Side-chain edits in a minibinder for FlgN

The target was the flagellar biosynthesis protein FlgN from Natroniella.

Target sequence: MLKSEEEKIEQLKKQVDLYQELVELVEEEQELLKQGQQTVELKDEQREIRDEIAGIDLKFNLSQGDKLKLMAQSDDEKLKQLKPTLQKLYDLEKENQELVTSD

Starting binder sequence: QALFFFARNSSWRSRFFAAMLRAVADFLAARAKKKGESEGDAEELKELIESLELIKELFELDEETLEEIEAALEALKELKEEEEEQ

Computed backbone of the complex, before any changes:
């Protein structure tokens, strides 16, 4: 394993926690949408997490393709959490989009 | 054509997947501007194709998202074929 790839793996493992936090915020957003309430503050919190993830991506040259390859190839218990986390995030965002467009 | 489709449809379904499709759109737009002699990174083209294929294998996606990914793959593979003829 190359030295730079070891750094990408370690940083991606830190990002898993950020993606999991993002899932929690998007779940909270979904509850507010079902209640017809404003989501601006939650979206600001989500944006801060997305910015933190993007900052790591830029600093370590961690492309989305890199993340896909690492999550597909790694036996690391933390990295194994990334796939279901991203799947959940995709599902939630799709459901929330449907809630917004049901006007 | 594919570029306009990606820009219009992808931004709110998933930021991770939207970032991938944005990268494809940016790559295709950059290639279109240079016309003629390839200056594109053959490695980047290969990486984009592999990434989109992995997304299809790893995730459960709805029909609309899969159509966007297939359209992006078609555009990239057509470009790869053109480069191999040179």
């Amino acid at each position: 394993m190359l030295k730079s790839e070891e750094e990408k793996i370690e940083q991606l493992k830190k990002q898993v926690d950020l993606y999991q936090e993002l899932v929690e915020l998007v779940e909270e957003e979904q509850e507010l949408l079902k209640q017809g309430q404003q989501t601006v503050e939650l979206k600001d919190e989500q944006r801060e997490i997305r910015d933190e993830i993007a900052g790591i991506d830029l600093k370590f040259n961690l492309s989305q393709g890199d993340k896909l390859k690492l999550m597909a190839q790694s036996d690391d218990e933390k990295l194994k959490q990334l796939k279901p986390t991203l799947q959940k995030l995709y599902d939630l965002e799709k459901e929330n989009q449907e809630l917004v467009t049901s006007d | 054509q594919a570029l306009f489709f990606f820009a219009r449809n992808s931004s709110w379904r998933s930021r991770f997947f939207a970032a991938m499709l944005r990268a494809v759109a940016d790559f295709l737009a950059a290639r279109a501007k240079k016309k003629g002699e390839s200056e594109g990174d053959a490695e980047e083209l290969k990486e984009l194709i592999e990434s989109l294929e992995l997304i299809k294998e790893l995730f459960e996606l709805d029909e609309e998202t899969l159509e966007e990914i297939e359209a992006a793959l078609e555009a990239l593979k057509e470009l790869k074929e053109e480069e191999e003829e040179q």

All structures and binding effects here were computed, not measured, and may be mistaken.

The first variant put glutamate in place of the binder's Trp12 and leucine in place of Ala19, and was predicted to bind better. Trp12, in a loop, had only grazed the target's Lys43, Glu93 and Gln97, and the glutamate merely brushed Glu93. On helix 2, the leucine rested against the target's Gln64, which alanine had hardly reached. That added packing may explain the gain, although the edits were not separated and binder Leu58 lost some contacts. This variant became the parent sequence.

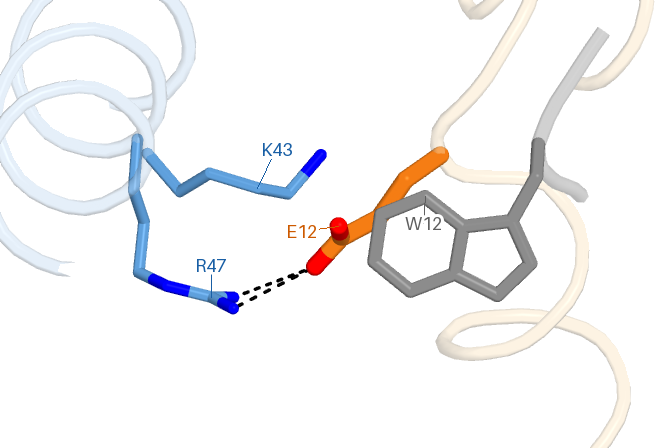
Glutamate in place of Trp12 near the target's Lys43 and Arg47, with the old side chain gray, the new one orange and target residues blue. The close-ups each come from a single predicted structure, whose polar contacts are dashed; the text follows the consensus of the predictions, so the two can differ.

With leucine in place of Ser10 and tyrosine in place of Asp62, both in loops, the binder was predicted to bind far worse, and no reliable complex emerged. Ser10 had no lasting contact with the target. Asp62 had hydrogen-bonded to the target's Tyr90 through both backbone and side chain and formed a salt bridge with Lys94, so trading its compact carboxylate for a neutral ring was the likelier cause.

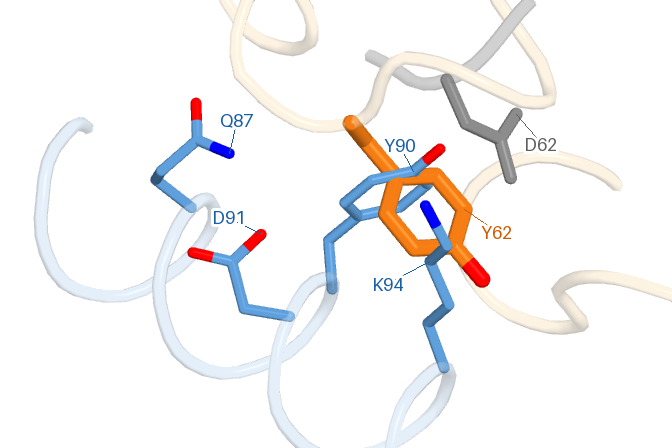
Tyrosine in place of Asp62, with the target's Gln87, Tyr90, Asp91 and Lys94.

Asparagine in place of Glu12, methionine in place of Leu54 and lysine in place of Leu58 gave a variant predicted to bind much worse, with its placement uncertain. Glu12 had made little contact, but the two leucines of helix 3 had lain against the target, Leu54 on Leu68 and Lys69, and Leu58 on Lys83. A positive charge beside Lys83 may have been repelled, and the flexible methionine may have fitted less snugly.

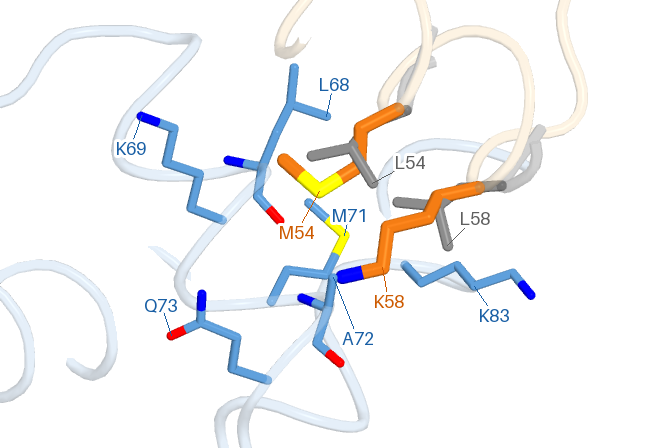
Methionine in place of Leu54 and lysine in place of Leu58, with the target's Leu68, Lys69, Met71, Ala72 and Lys83.

A variant with valine in place of Phe59 and arginine in place of Glu60 was predicted to bind far worse and could not be positioned reliably. From the loop after helix 3, Phe59 had spread across the target's Met71, Lys83, Leu86 and Gln87, a surface probably too broad for valine. Glu60 had bonded to Gln87 through its backbone, which arginine could in principle also do, though the charge reversal may have mattered.

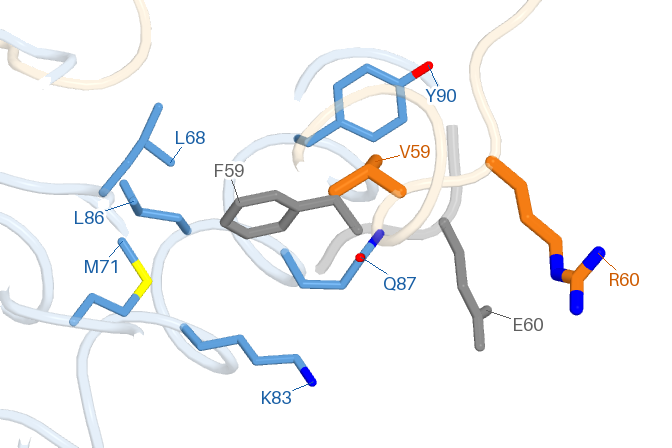
Valine in place of Phe59 and arginine in place of Glu60, with the target's Met71, Lys83, Leu86 and Gln87.

Tyrosine in place of both Phe16 and Phe59 left the binder predicted to bind much worse, without a credible binding mode. Phe16, on helix 2, had nestled among the target's Gln64, Lys67, Leu68 and Leu86, and Phe59 had shared Leu86. Each edit added only a hydroxyl, but a buried hydroxyl needs both room and a hydrogen-bond partner, and one or both sites may have lacked them.

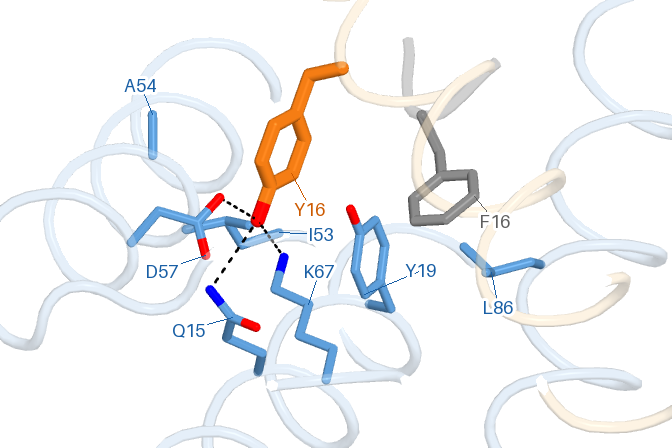
Tyrosine in place of Phe16, with the target's Tyr19, Lys67 and Leu86 among the residues drawn.

When serine stood in place of Glu50 and methionine in place of Asp62, the variant was predicted to bind far worse, and its position was unresolved. Both edits removed an acid paired with a target lysine: Glu50, on helix 3, with Lys69, and Asp62 with Lys94. Methionine also could not reproduce the aspartate's side-chain hydrogen bond to the target's Tyr90. Either edit could have been responsible.

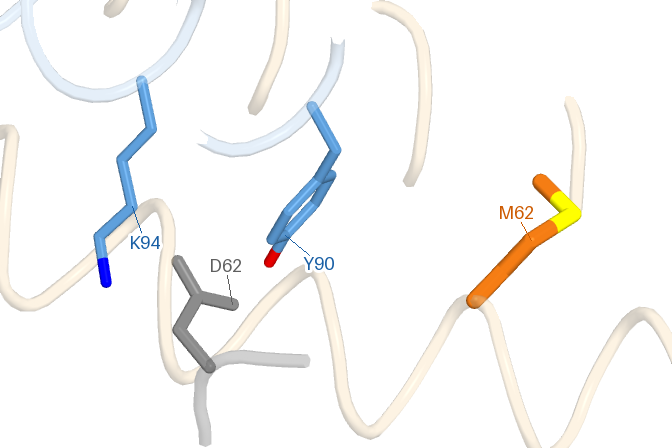
Methionine in place of Asp62, beside the target's Tyr90 and Lys94.

The combination of tyrosine in place of Leu54 and leucine in place of Glu60 was predicted to bind much worse and yielded no dependable complex. The ring may have been too bulky for the space Leu54 had occupied against the target's Leu68 and Lys69. Glu60 had contributed a backbone hydrogen bond to Gln87, so the contacts offered no clear account of the leucine's effect.

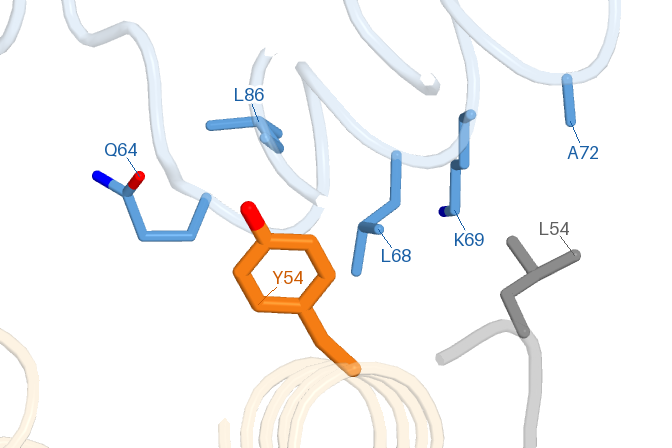
Tyrosine in place of Leu54, with the target's Gln64, Leu68, Lys69 and Ala72.

Phenylalanine in place of both Met20, on helix 2, and Ser51, on helix 3, produced a variant predicted to bind far worse. Both original residues had lightly touched the target's Gly65 and Leu68. Phe51 pressed on Gln64 and Leu68, while Phe20 made no lasting contact. The binder shifted and found some new contacts, but its Phe16 left the target's Gln64 and Lys67, and its Ser14 lost a backbone hydrogen bond to Glu93. The added bulk seemed to have displaced better interactions.

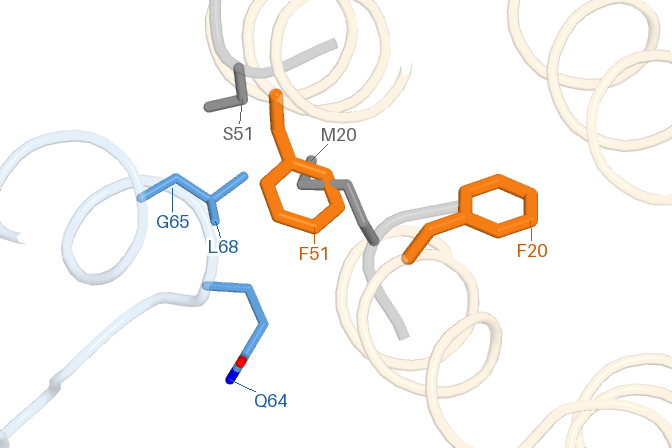
Phenylalanine in place of Ser51 and Met20, with the target's Gln64, Gly65 and Leu68.

A variant carrying glycine in place of Ser14, serine in place of Glu47 and phenylalanine in place of Leu58 was predicted to bind better. In its loop, Gly14 gave up packing on the target's Tyr90 but kept the backbone bond to Glu93. On helix 3, Ser47 hydrogen-bonded to the target's Lys69, which the glutamate had by then only skimmed, although binder Leu54 slipped off that lysine. Phe58 covered Met71, Ala72 and Lys83, where leucine had rested on Lys83 alone. The broader nonpolar contact and the new bond may both have helped, and all three edits passed into the parent sequence.

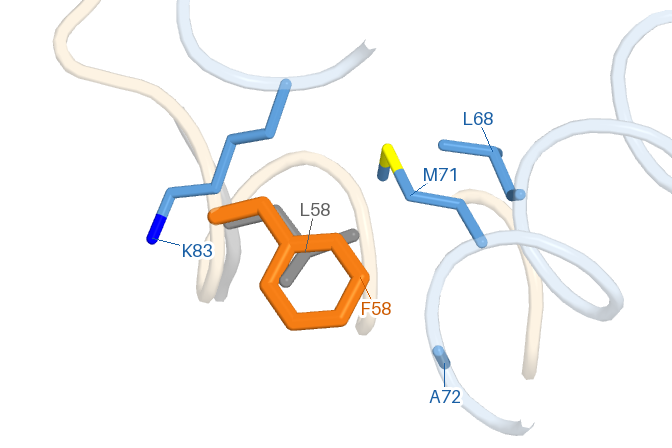
Phenylalanine in place of Leu58, with the target's Leu68, Met71, Ala72 and Lys83.

With valine in place of both Ile55, on helix 3, and Thr65, on helix 4, the binder was predicted to bind better. The local contacts did not explain this: Val55 touched the target's Leu68 less than isoleucine had, and Val65 gave up a hydrogen bond to Tyr90. Elsewhere, binder Met20 settled on Leu68, Ser47 and Glu50 gained polar links to Lys69, and Arg15 drew away from the like-charged target Arg50, while Phe59 left Met71. A small resettling of the interface may have brought the benefit. Both valines were kept in the parent sequence.

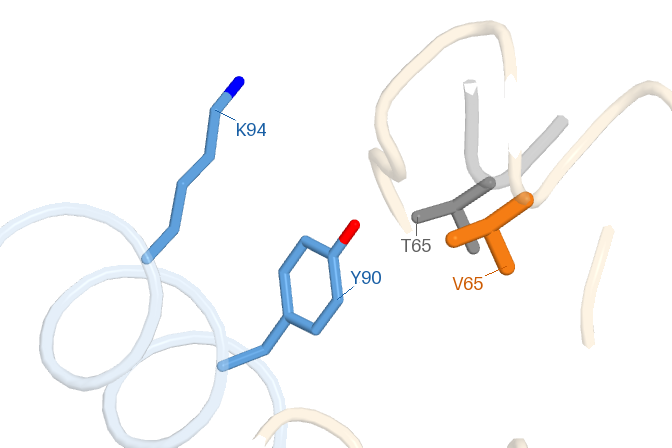
Valine in place of Thr65, near the target's Tyr90 and Lys94.

Serine in place of Arg15, together with tyrosine in place of Asp62, was predicted to make the binder bind far worse, and no trustworthy placement was found. Arg15, on helix 2, had only brushed the target's Arg50. Asp62 no longer paired with Lys94 in this parent sequence but still hydrogen-bonded to Tyr90, which suggested that its value went beyond the salt bridge.

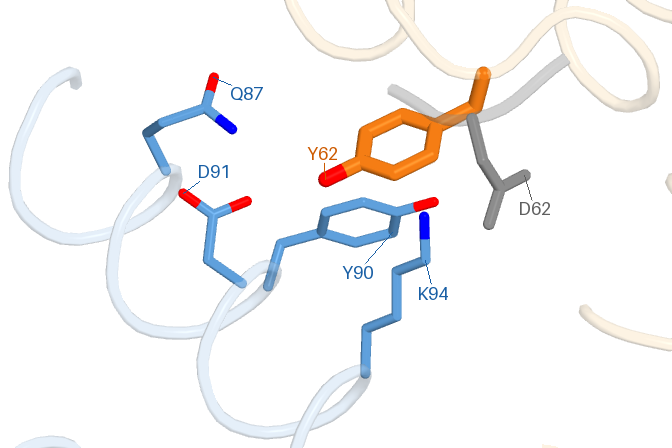
Tyrosine in place of Asp62, with the target's Gln87, Tyr90, Asp91 and Lys94.

The variant with glycine in place of Ala25 and tyrosine in place of Asp62 was predicted to bind much worse, with no settled binding mode. Ala25 had no steady hold on the target, though glycine could have loosened helix 2. The more direct loss was the aspartate's bonding to the target's Tyr90.

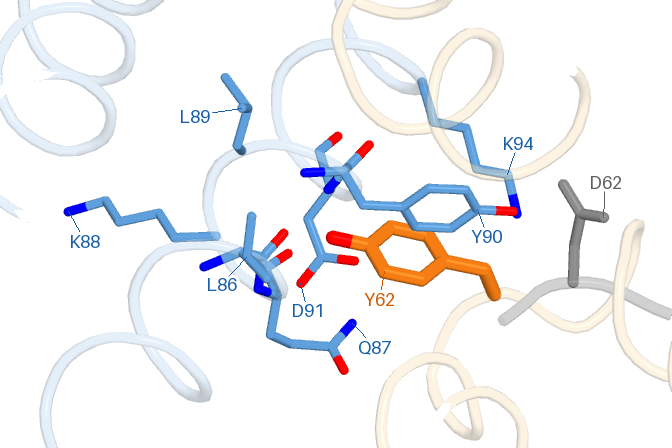
Tyrosine in place of Asp62, with target residues including Leu86, Gln87, Tyr90 and Lys94.

Pairing lysine in place of Ala32 with tyrosine in place of Asp62 gave a binder predicted to bind far worse, its position in doubt. Ala32 had made no regular target contact, and lysine generally suits a helix such as helix 2. Suspicion therefore fell mainly on the tyrosine, although it was not tested alone.

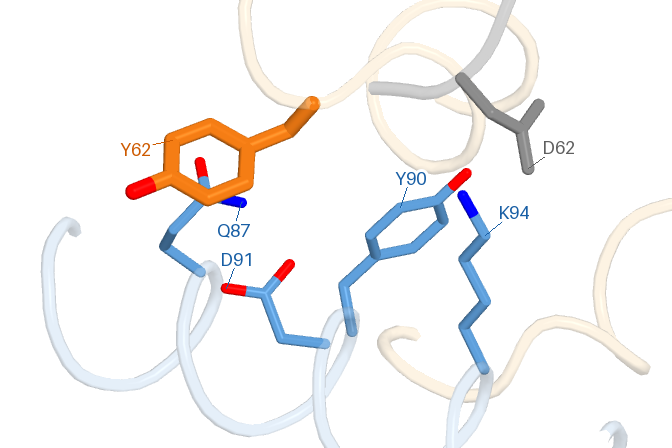
Tyrosine in place of Asp62, near the target's Tyr90, Asp91 and Lys94.

With lysine in place of Leu61 and tyrosine in place of Asp62, the variant was predicted to bind much worse and formed no convincing complex. These loop neighbors had held the target's Tyr90 in complementary ways, leucine by nonpolar packing and aspartate by hydrogen bonding. Both holds may have been disturbed, but the lysine's share could not be judged.

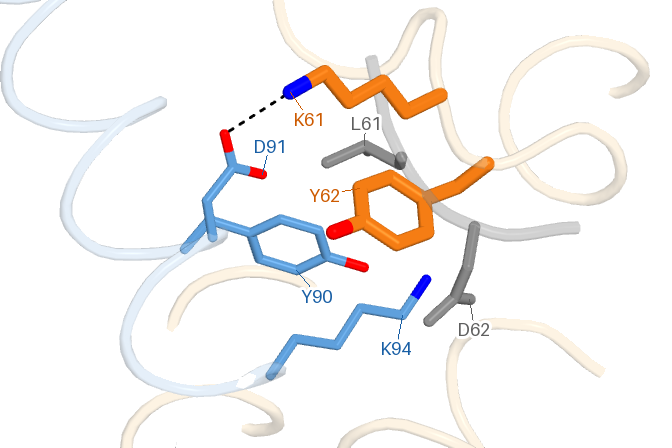
Lysine in place of Leu61 and tyrosine in place of Asp62, with the target's Tyr90, Asp91 and Lys94.

A variant with leucine in place of Met20 and glutamate in place of Ala71 was predicted to bind about as well as the parent sequence. Met20 had lain against the target's Gln64 and Leu68, whereas leucine only grazed them and Gly65. Position 71, on the binder's helix 4, made no steady contact with either side chain. Close packing at position 20 thus appeared dispensable, and neither edit was retained.

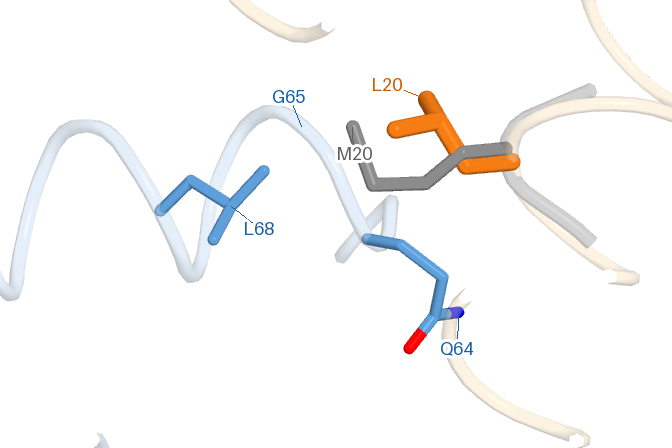
Leucine in place of Met20, with the target's Gln64, Gly65 and Leu68.

Alanine in place of Gly14 and methionine in place of Phe17 resulted in a binder predicted to bind far worse, which could not be placed with confidence. Gly14 had bonded to the target's Glu93 through its backbone, but serine had done so too, so a small side chain was not obviously harmful there. The likelier loss was the ring of Phe17, on helix 2, which had packed against the target's Tyr90.

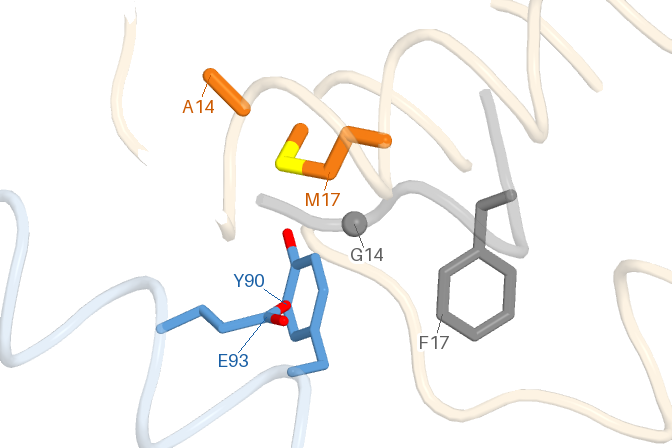
Methionine in place of Phe17 and alanine in place of Gly14, with the target's Tyr90 and Glu93.

With leucine in place of Arg13 and isoleucine in place of Leu19, the binder was predicted to bind much worse. Ile19 kept the contact with the target's Gln64. The loop residue Arg13 had stretched along Glu93, Lys94 and Gln97, hydrogen-bonding to the last, whereas leucine lay on Tyr90. Binder Glu12 gained other contacts but lost a salt bridge that it had formed with the target's Lys43, and Gly14 lost its bond to Glu93. This polar patch apparently suited the long, charged arginine better.

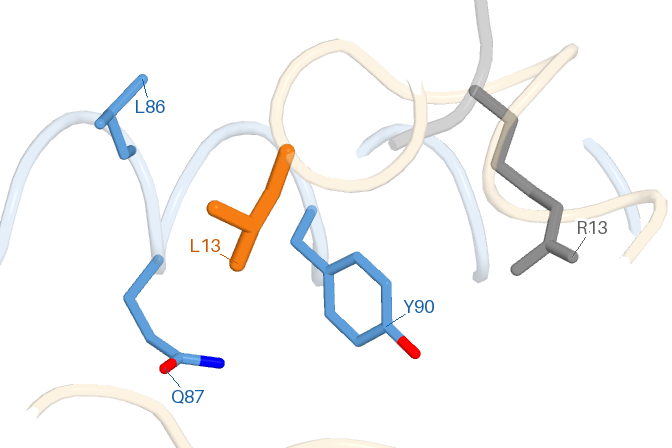
Leucine in place of Arg13, with the target's Leu86, Gln87 and Tyr90.

The variant bearing alanine in place of Leu19 and tyrosine in place of Ser51 was predicted to bind far worse. Alanine lost touch with the target's Gln64. Tyr51 leaned on Gln64, Gly65 and Leu68, where serine had made only light contact, while binder Arg13 lost its packing along Glu93, Lys94 and Gln97. As with phenylalanine, a ring at position 51 gained local contacts and may have pried the binder away elsewhere.

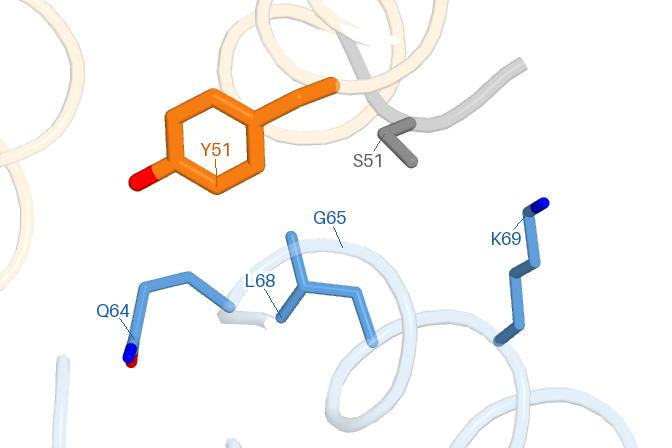
Tyrosine in place of Ser51, with the target's Gln64, Gly65, Leu68 and Lys69.

Tyrosine in place of Phe16 and phenylalanine in place of Leu54 gave a variant predicted to bind much worse, with no reliable placement. Both original residues had packed on the target's Leu68, and Phe16 also on Gln64, Lys67 and Leu86. A hydroxyl at position 16 and a ring at position 54 had each appeared in an earlier unfavorable variant, consistent with a snug site, though neither was isolated.

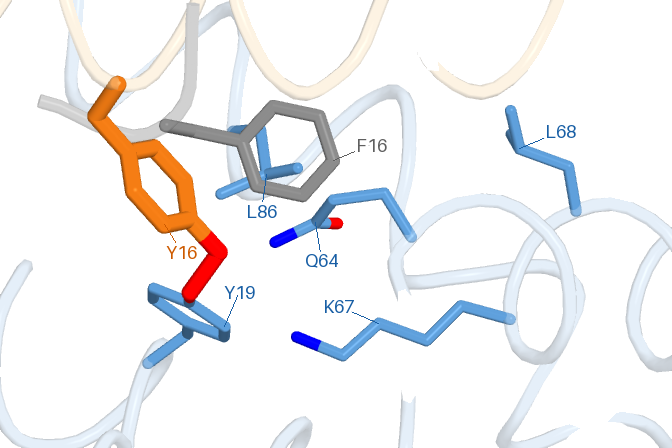
Tyrosine in place of Phe16, with the target's Tyr19, Gln64, Lys67, Leu68 and Leu86.

The best design overall carried Glu12, Gly14, Leu19, Ser47, Val55, Phe58 and Val65. It was predicted to bind far better than the starting binder, and its interface was modelled with confidence.

Final binder sequence: QALFFFARNSSERGRFFALMLRAVADFLAARAKKKGESEGDAEELKSLIESLELVKEFFELDEEVLEEIEAALEALKELKEEEEEQ

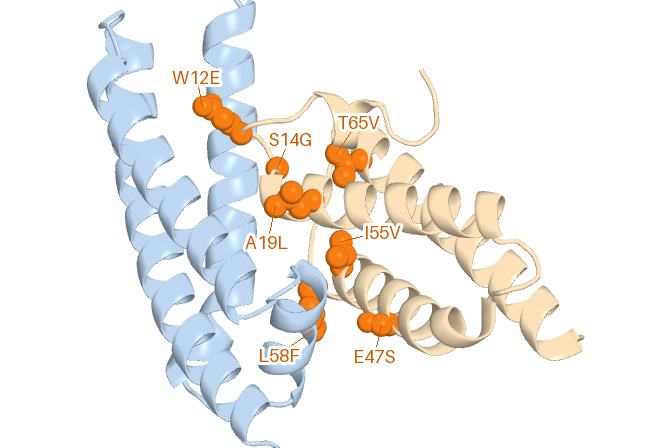
The final complex, with the target pale blue, the binder pale orange and the side chains that differ from the start as orange spheres.

The predictions favored nonpolar cover over the target's helical surface around Leu68, Met71, Leu86 and Tyr90. Phenylalanines at binder positions 16, 17, 58 and 59 supplied much of it, supported by leucines at 19, 54 and 61 and by methionine or leucine at 20. Around this core they favored specific polar partners: Asp62 for the target's Tyr90, Arg13 along Glu93 to Gln97, Glu12 for Lys43, and Ser47 and Glu50 for Lys69, with backbone hydrogen bonds from binder positions 14 and 60 to Glu93 and Gln87.

Because every variant combined edits, these preferences remained inferences. The most consistent warning was against replacing the binder's Asp62, especially with tyrosine. The predictions also disfavored variants with rings at positions 51 or 54, tyrosine at 16, lysine at 58, leucine at 13, or non-aromatic side chains at 17 or 59. Added bulk was favored where it appeared to reach open target surface, as at 19 and 58, and disfavored where it seemed to displace established contacts.